Mutating a nanobody against an Fe2+ transport protein

The target is an Fe2+ transport protein, with this sequence: MVVPLLSLLPGERGIVVDLRGGPNFRSRLYAMGLAPGAVVRVLENYPRGPLIVEVGGTRIALGKGMAARVFVRKL

The starting nanobody, numbered sequentially along its chain, is: QWQLVESGGGLVQAGGSLRLSCTASGFSIIDLILGWYRQTAGNEREWVALIDAGGFTVYADSVKGRFTISRDNAKNTVYLQMNSLKPEDTAVYYCTATDTGGGGRRGEKYWGQGTPVTVSS

Predicted structure:
Amino acid sequence: MVVPLLSLLPGERGIVVDLRGGPNFRSRLYAMGLAPGAVVRVLENYPRGPLIVEVGGTRIALGKGMAARVFVRKL
Amino acid sequence: QWQLVESGGGLVQAGGSLRLSCTASGFSIIDLILGWYRQTAGNEREWVALIDAGGFTVYADSVKGRFTISRDNAKNTVYLQMNSLKPEDTAVYYCTATDTGGGGRRGEKYWGQGTPVTVSS
Repeated sequence: MVVPLLSLLPGERGIVVDLRGGPNFRSRLYAMGLAPGAVVRVLENYPRGPLIVEVGGTRIALGKGMAARVFVRKL
Repeated sequence: QWQLVESGGGLVQAGGSLRLSCTASGFSIIDLILGWYRQTAGNEREWVALIDAGGFTVYADSVKGRFTISRDNAKNTVYLQMNSLKPEDTAVYYCTATDTGGGGRRGEKYWGQGTPVTVSS
């Protein structure tokens, strides 16, 4: 099942399957390690704040707009 | 103690419309992420739409432009307006409410029991 990364609870993981945005958006996320096939673990999902995730051992903060455009297969 | 109860499902002809409602009891939805999923026989659940606590919405490509998710926090209710329905939209529709937790508090996902929707050609 493919879902937006925004929908995952803290502690849940997903494999990135799609980044829905233009080339600049995709390049920024690729540089952060959020490319198709990457495993992402959600650390925090604040109701009105950012999503904090771990990718390749690195913590990154994603705003809701960015997180809503990252699509994963939930593990 | 807690419940999510879906309503508004039924039989409708292709091209028609339905409005699904899902009312929470035993907890408030005001700070929760709300969503709709659907499931056809023999398949896994498919995500349909999501609305966050601030009103930001996301849709599956298969329903974008036809379905609209909304929330009414005063009524503790999430809606799914389904327009231009197709036979492929036939499924049992489930609402969800997600408390994402944080600050050491565990997250929790609530599921409704489902409401069947049949779209005939």

All structures and binding effects described here come from prediction, not from measurement.

1. Binder G102, in CDR3, only grazes target E44. What does G102→R do? The variant is about level with the starting design in silico, so the start remains the incumbent, the best design so far and the base for the next mutation. The arginine lies against target loop residues Y46 and P47, but the added contact brings no evident benefit.

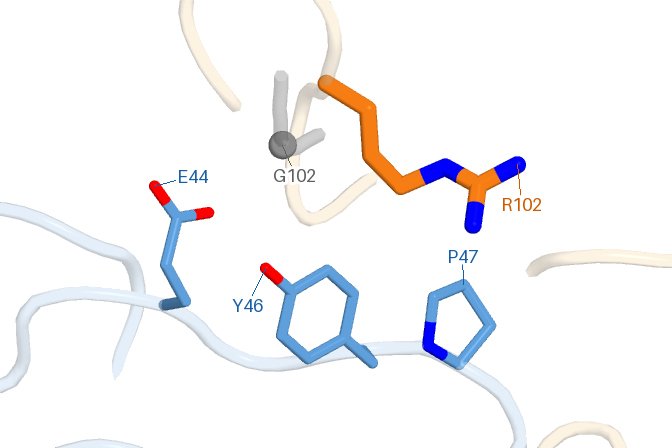
G102→R is shown near target E44, Y46 and P47, with the old side chain gray, the new one orange and target residues blue. Dashes in these pictures mark polar contacts in a single prediction; a bond that most other predictions lack is treated as absent in the text.

2. In CDR1, binder D31 forms a salt bridge with target R48. How does D31→M fare? It underperforms in silico and is dropped. The model cannot place this variant on the target with confidence. Methionine has no charge to pair with arginine, so loss of the salt bridge is a likely cause.

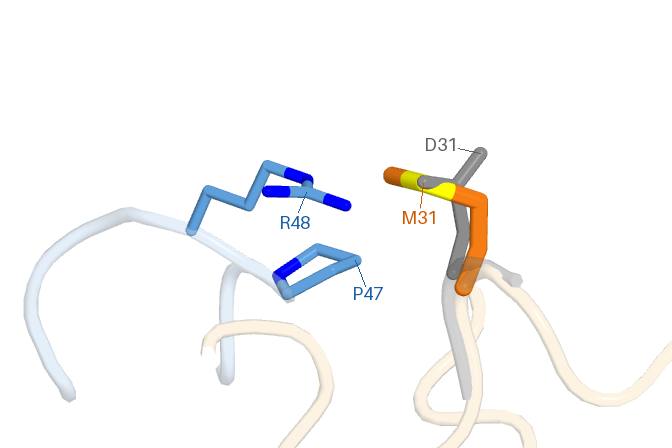
D31→M is shown beside target P47 and R48.

3. While binder D31 pairs with target R48, T100 in CDR3 rests against target N45 and hydrogen-bonds to its backbone. What follows from D31→I/T100→Q? The calculation strongly disfavors the pair, and the incumbent stays. No reliable binding geometry emerges. Two polar attachments to the same target loop may be disrupted at once, though their shares cannot be separated.

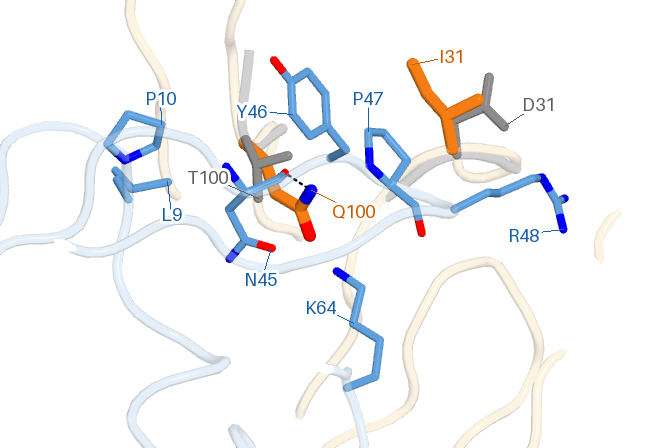
D31→I/T100→Q is shown with target residues including N45, Y46, P47 and R48.

4. What happens with G102→T, which puts a small polar side chain on the binder glycine that skims target E44? The calculation is essentially indifferent, and glycine is retained. Threonine reaches target Y46 and P47, as arginine does. Since two such different residues leave the outcome unchanged, this position probably contributes little.

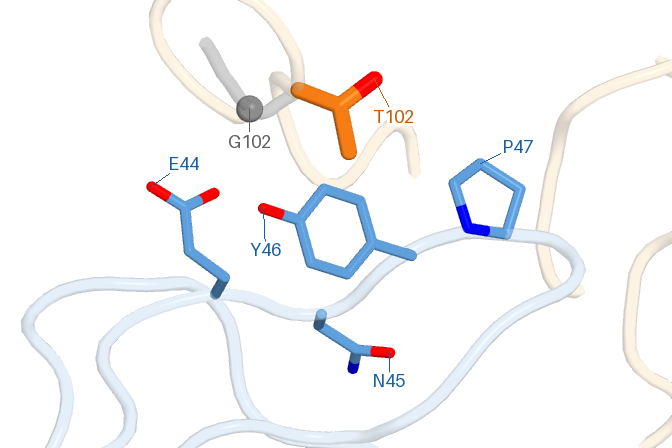
G102→T is shown near target E44, N45, Y46 and P47.

5. Binder D99, in CDR3, has only marginal contact with target L9. Does reversing its charge with D99→K matter? The variant is disfavored by the calculation and set aside. Its placement on the target is uncertain, and the aspartate's faint contact does not explain the loss. An effect on the shape of CDR3 is one possibility.

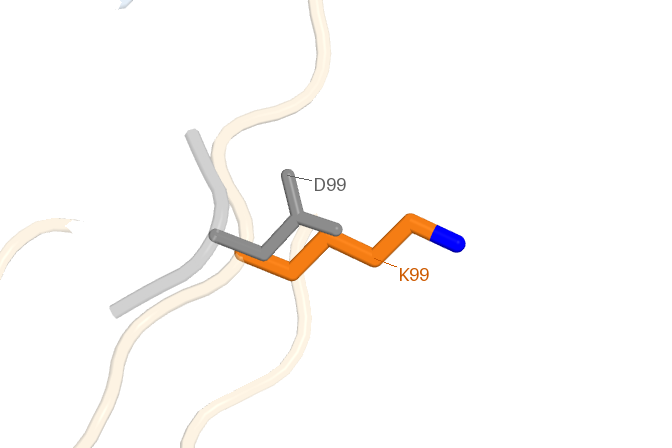
D99→K is shown with no target residue close enough to be drawn.

6. Binder A53, in CDR2, sits against target P47 and R48. What is the effect of removing its methyl group with A53→G? The variant underperforms in silico by a wide margin, so alanine stays. The modelled complex is too uncertain to interpret. Glycine may leave a gap against the target loop while also making CDR2 more flexible.

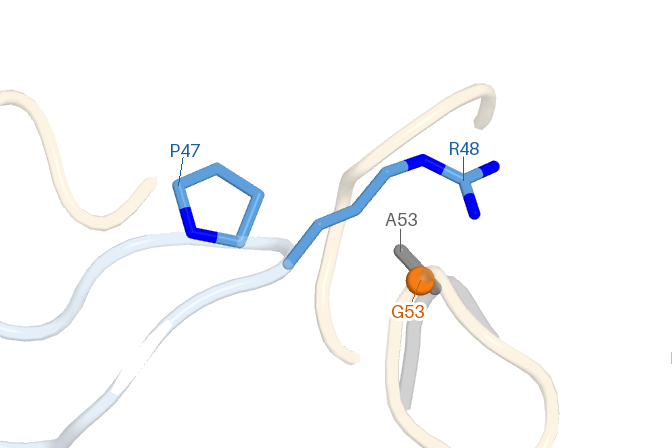
A53→G is shown beside target P47 and R48.

7. Binder G107, in CDR3, lightly brushes target L9. How does G107→L compare with the incumbent? The calculation disfavors it, and it is not kept. Although one leucine might seem a natural partner for another, no dependable arrangement of the complex is found, so the contacts offer no explanation.

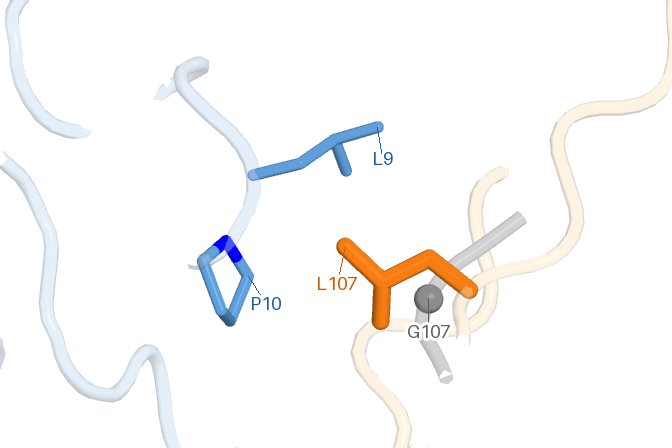
G107→L is shown near target L9 and P10.

8. Binder F56, in CDR2, lies against G65 and A68 on a target helix. What does F56→I bring? It far outperforms the starting design in silico and becomes the incumbent. Isoleucine contacts target K64 instead. Elsewhere, binder D31 gains contact with target P47, and binder V58 with target P4 and F71. The smaller, branched side chain may let the whole nanobody settle more closely than the aromatic ring allows.

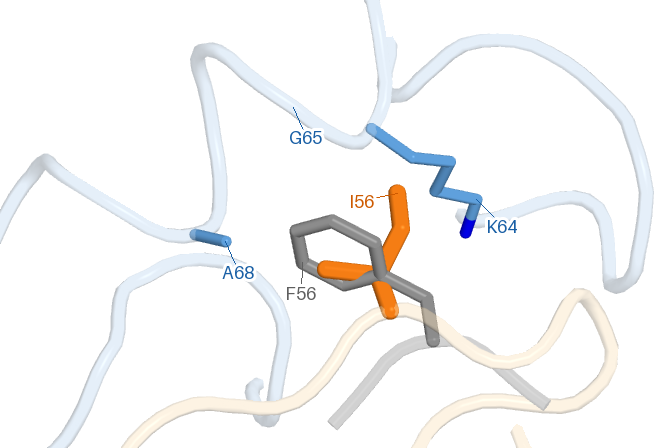
F56→I is shown with target K64, G65 and A68.

9. In this incumbent, binder D31 touches target P47 and pairs with R48, while binder A53 contacts that arginine and hydrogen-bonds to it through the backbone. Where does D31→L/A53→S land? It is heavily disfavored by the calculation and discarded. Leucine meets target P47 and R48 without a salt bridge, and serine hydrogen-bonds to the P47 backbone. Binder I30 also loses its backbone hydrogen bond to target R48. The new contacts apparently cannot replace the polar network around the arginine.

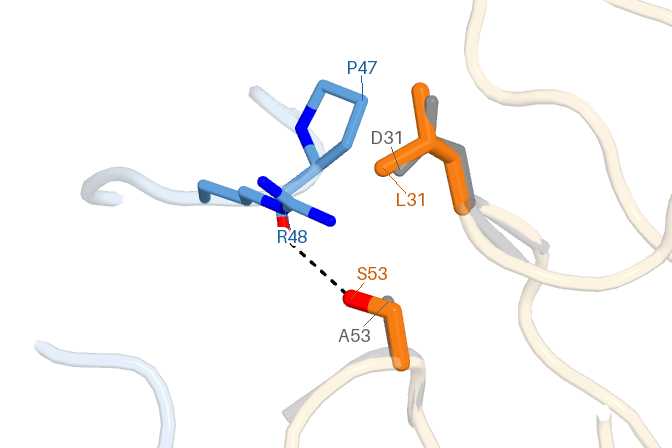
D31→L/A53→S is shown beside target P47 and R48.

10. Binder V58, in CDR2, covers a nonpolar patch made of target P4, A68 and F71. Does V58→I make a difference? The two designs are roughly tied in silico, and valine is kept. Isoleucine touches the same residues, which suggests that the patch has room for an extra carbon but gains little from it.

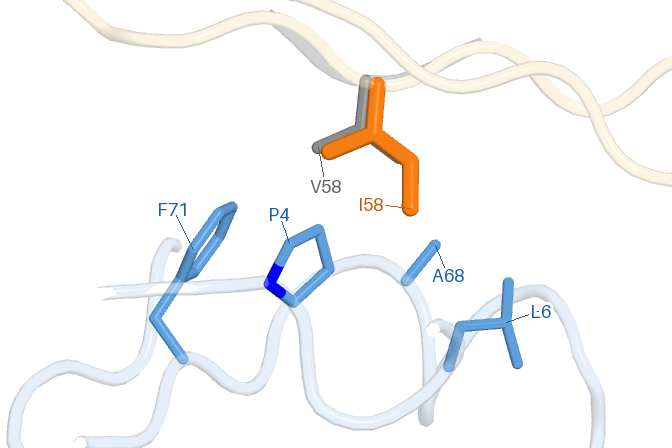
V58→I is shown among target P4, L6, A68 and F71.

11. Binder G107 still makes only glancing contact with target L9. What comes of the much bulkier G107→W? The calculation shows no real preference, leaving the incumbent in place. Tryptophan leans on target L9, while binder D31 loses its contact with target P47. The gain and the loss may offset each other.

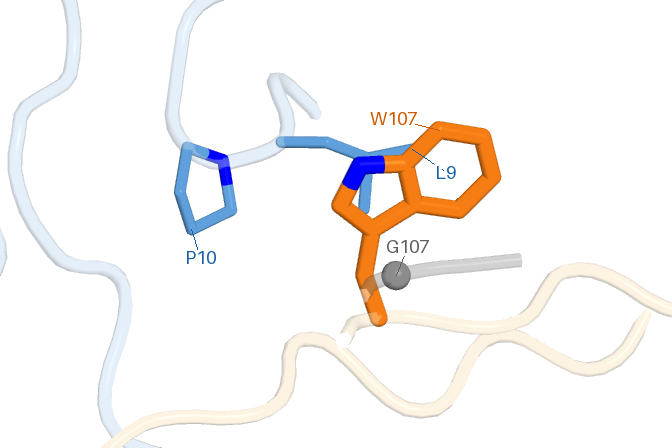
G107→W is shown next to target L9 and P10.

12. What if the same binder glycine, at the fringe of target L9, takes on a charge through G107→E? This variant underperforms the incumbent in silico and goes no further. Glutamate reaches both L9 and P10 of the target. These nonpolar side chains probably offer little compensation for drawing a carboxylate partly out of water.

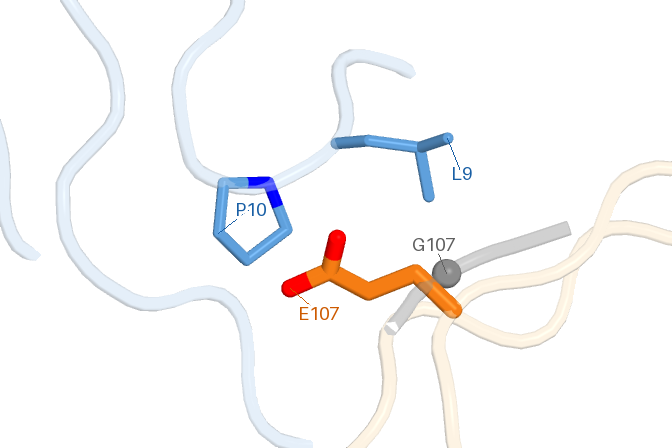
G107→E is shown with target L9 and P10.

13. Binder D99 scarcely reaches target L9, whereas binder T100 contacts target L9 and N45 and hydrogen-bonds to the N45 backbone. How does D99→Y/T100→V do? The pair is disfavored by the calculation and is not adopted. Tyrosine remains marginal to L9, and valine lies along target N45, Y46 and P47 without the hydrogen bond. Valine resembles threonine in shape but lacks its hydroxyl, a plausible cause, although the loss of binder D99 could also be responsible.

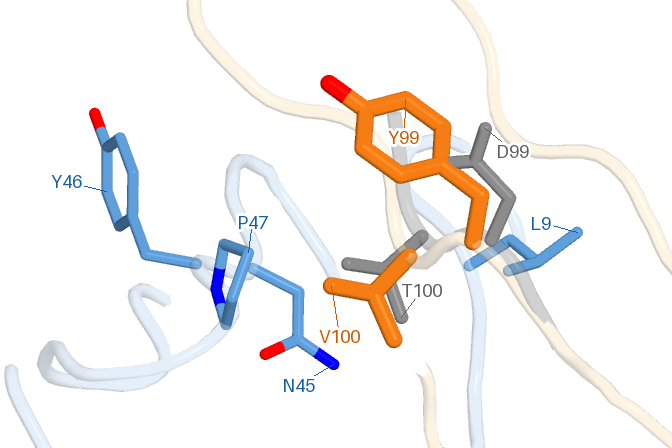
D99→Y/T100→V is shown with target L9, N45, Y46 and P47.

14. Binder A53 holds target R48 through close contact and a backbone hydrogen bond. What does a longer side chain, A53→M, do here? It underperforms in silico, and alanine remains. Methionine touches target P47 in place of R48. Binder D31 loses contact with target P47, and binder T100 with target L9, suggesting that the added length displaces neighboring loops.

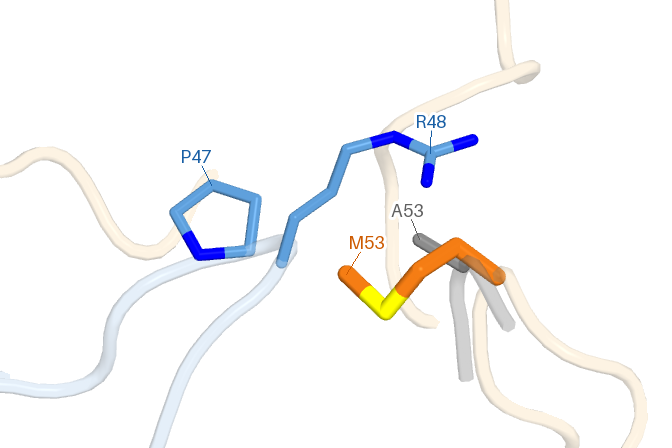
A53→M is shown near target P47 and R48.

15. How does a rigid aromatic group fare when A53→W replaces that binder alanine against target R48? The calculation disfavors it sharply, and the incumbent stands. Tryptophan contacts target Y46, P47 and K64 but not R48. Binder I33 picks up target L6, while binder T100 loses target L9. The ring probably forces a different fit, whose new contacts do not make up for those it disturbs.

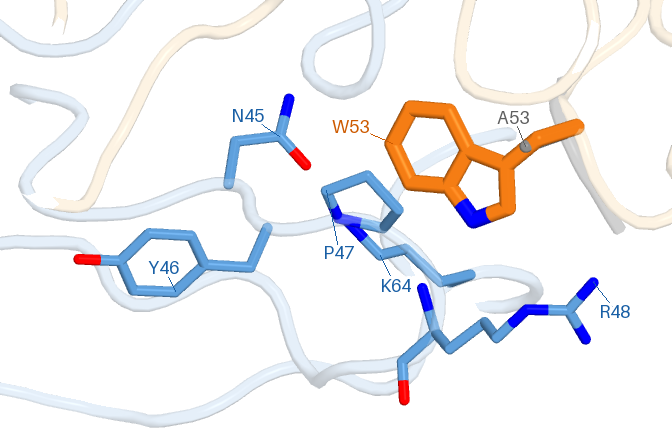
A53→W is shown with target N45, Y46, P47, R48 and K64.

16. In CDR2, binder D52 lies just within reach of target L6 and K64, and binder I56 rests against that lysine. What is the result of D52→A/I56→Y? The variant underperforms in silico, so neither mutation is kept. Alanine has no consistent target contact, and tyrosine returns to target G65 and A68, where phenylalanine sits in the starting design. This fits the idea that a ring suits position 56 less well, but removing the aspartate may contribute too.

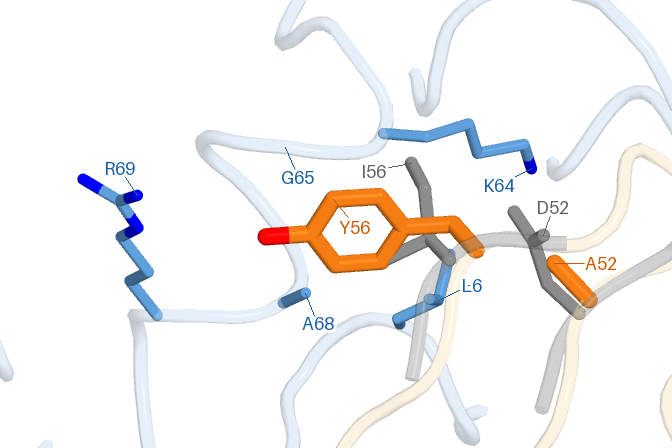
D52→A/I56→Y is shown with target L6, K64, G65, A68 and R69.

17. Binder G107 and E108, neighbors in CDR3, each only graze target L9. What happens with G107→P/E108→R? The pair is favored by the calculation, and both mutations join I56 in a new incumbent. Proline fits against target L9 and P10, while arginine stays at the edge of L9. Proline may supply compact nonpolar contact and stiffen the loop, but its effect cannot be separated from the adjacent charge reversal.

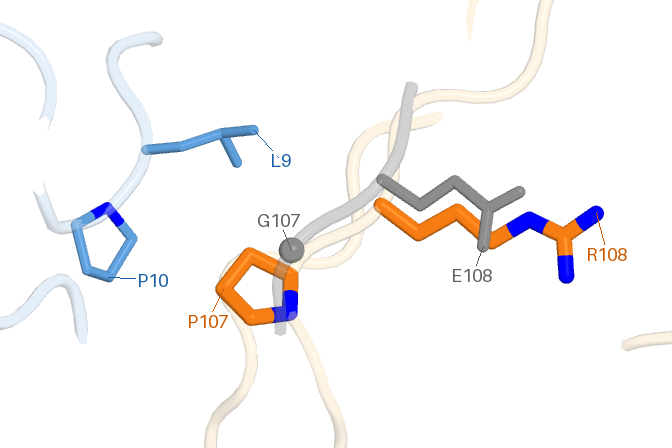
G107→P/E108→R is shown beside target L9 and P10.

18. Binder K109, in CDR3, has no persistent contact with the target. Does K109→R, which preserves the charge, change anything? It outperforms the incumbent in silico and replaces it. Arginine hydrogen-bonds to the backbone of target S7, lies against L9 and forms a salt bridge with E12. It also approaches the like-charged target K74. Its longer reach and broad guanidinium group probably gain enough to outweigh that repulsion.

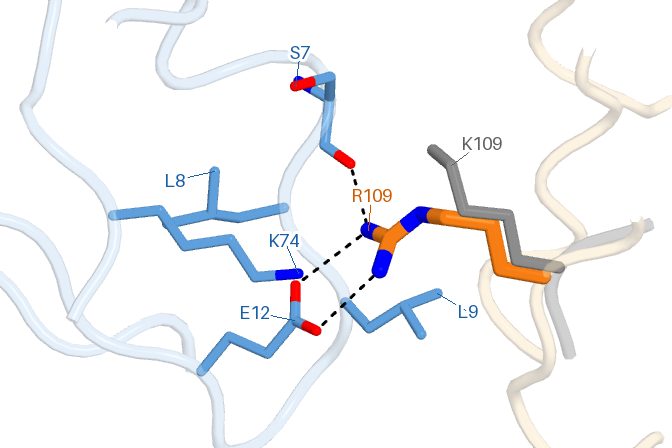
K109→R is shown with target S7, L8, L9, E12 and K74.

The best design overall carries F56→I/G107→P/E108→R/K109→R. It far outperforms the start in silico, and its interface is predicted with confidence. Its sequence is: QWQLVESGGGLVQAGGSLRLSCTASGFSIIDLILGWYRQTAGNEREWVALIDAGGITVYADSVKGRFTISRDNAKNTVYLQMNSLKPEDTAVYYCTATDTGGGGRRPRRYWGQGTPVTVSS

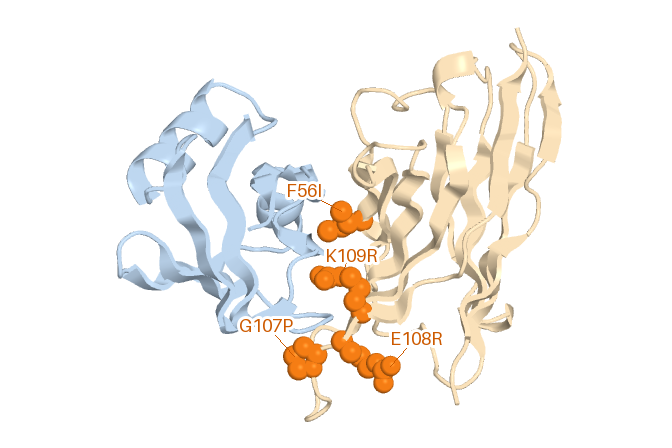
The whole final complex is shown with the target pale blue, the binder pale orange and the side chains that differ from the start as orange spheres.

The predictions favor a binder that holds the target's N45 to R48 loop with polar contacts and a close fit. That means aspartate at binder position 31 to pair with target R48, supported by the backbone of binder I30, and alanine at position 53. Binder T100 is probably worth keeping for its hydrogen bond to target N45, although it is never changed alone.

Against target K64, the preferred side chain at binder position 56 is the branched, aliphatic isoleucine. Valine or isoleucine at position 58 covers target P4, A68 and F71. Several unvaried binder residues also carry the modelled interface: Y37 meets target M1, W47 and L50 meet target P4, and Y59 and D61 make polar contacts with target R20.

Around target L9, P10 and E12, the predictions favor binder P107 together with R108, and arginine over lysine at position 109. Binder position 102 accepts arginine or threonine without gain.

The calculations argue against nonpolar replacements for binder D31, glycine or bulky residues at 53, aromatic rings at 56, lysine at 99, and leucine or glutamate at 107. Extra contact alone is a poor guide to predicted binding, especially when it comes at the expense of the hold on target R48.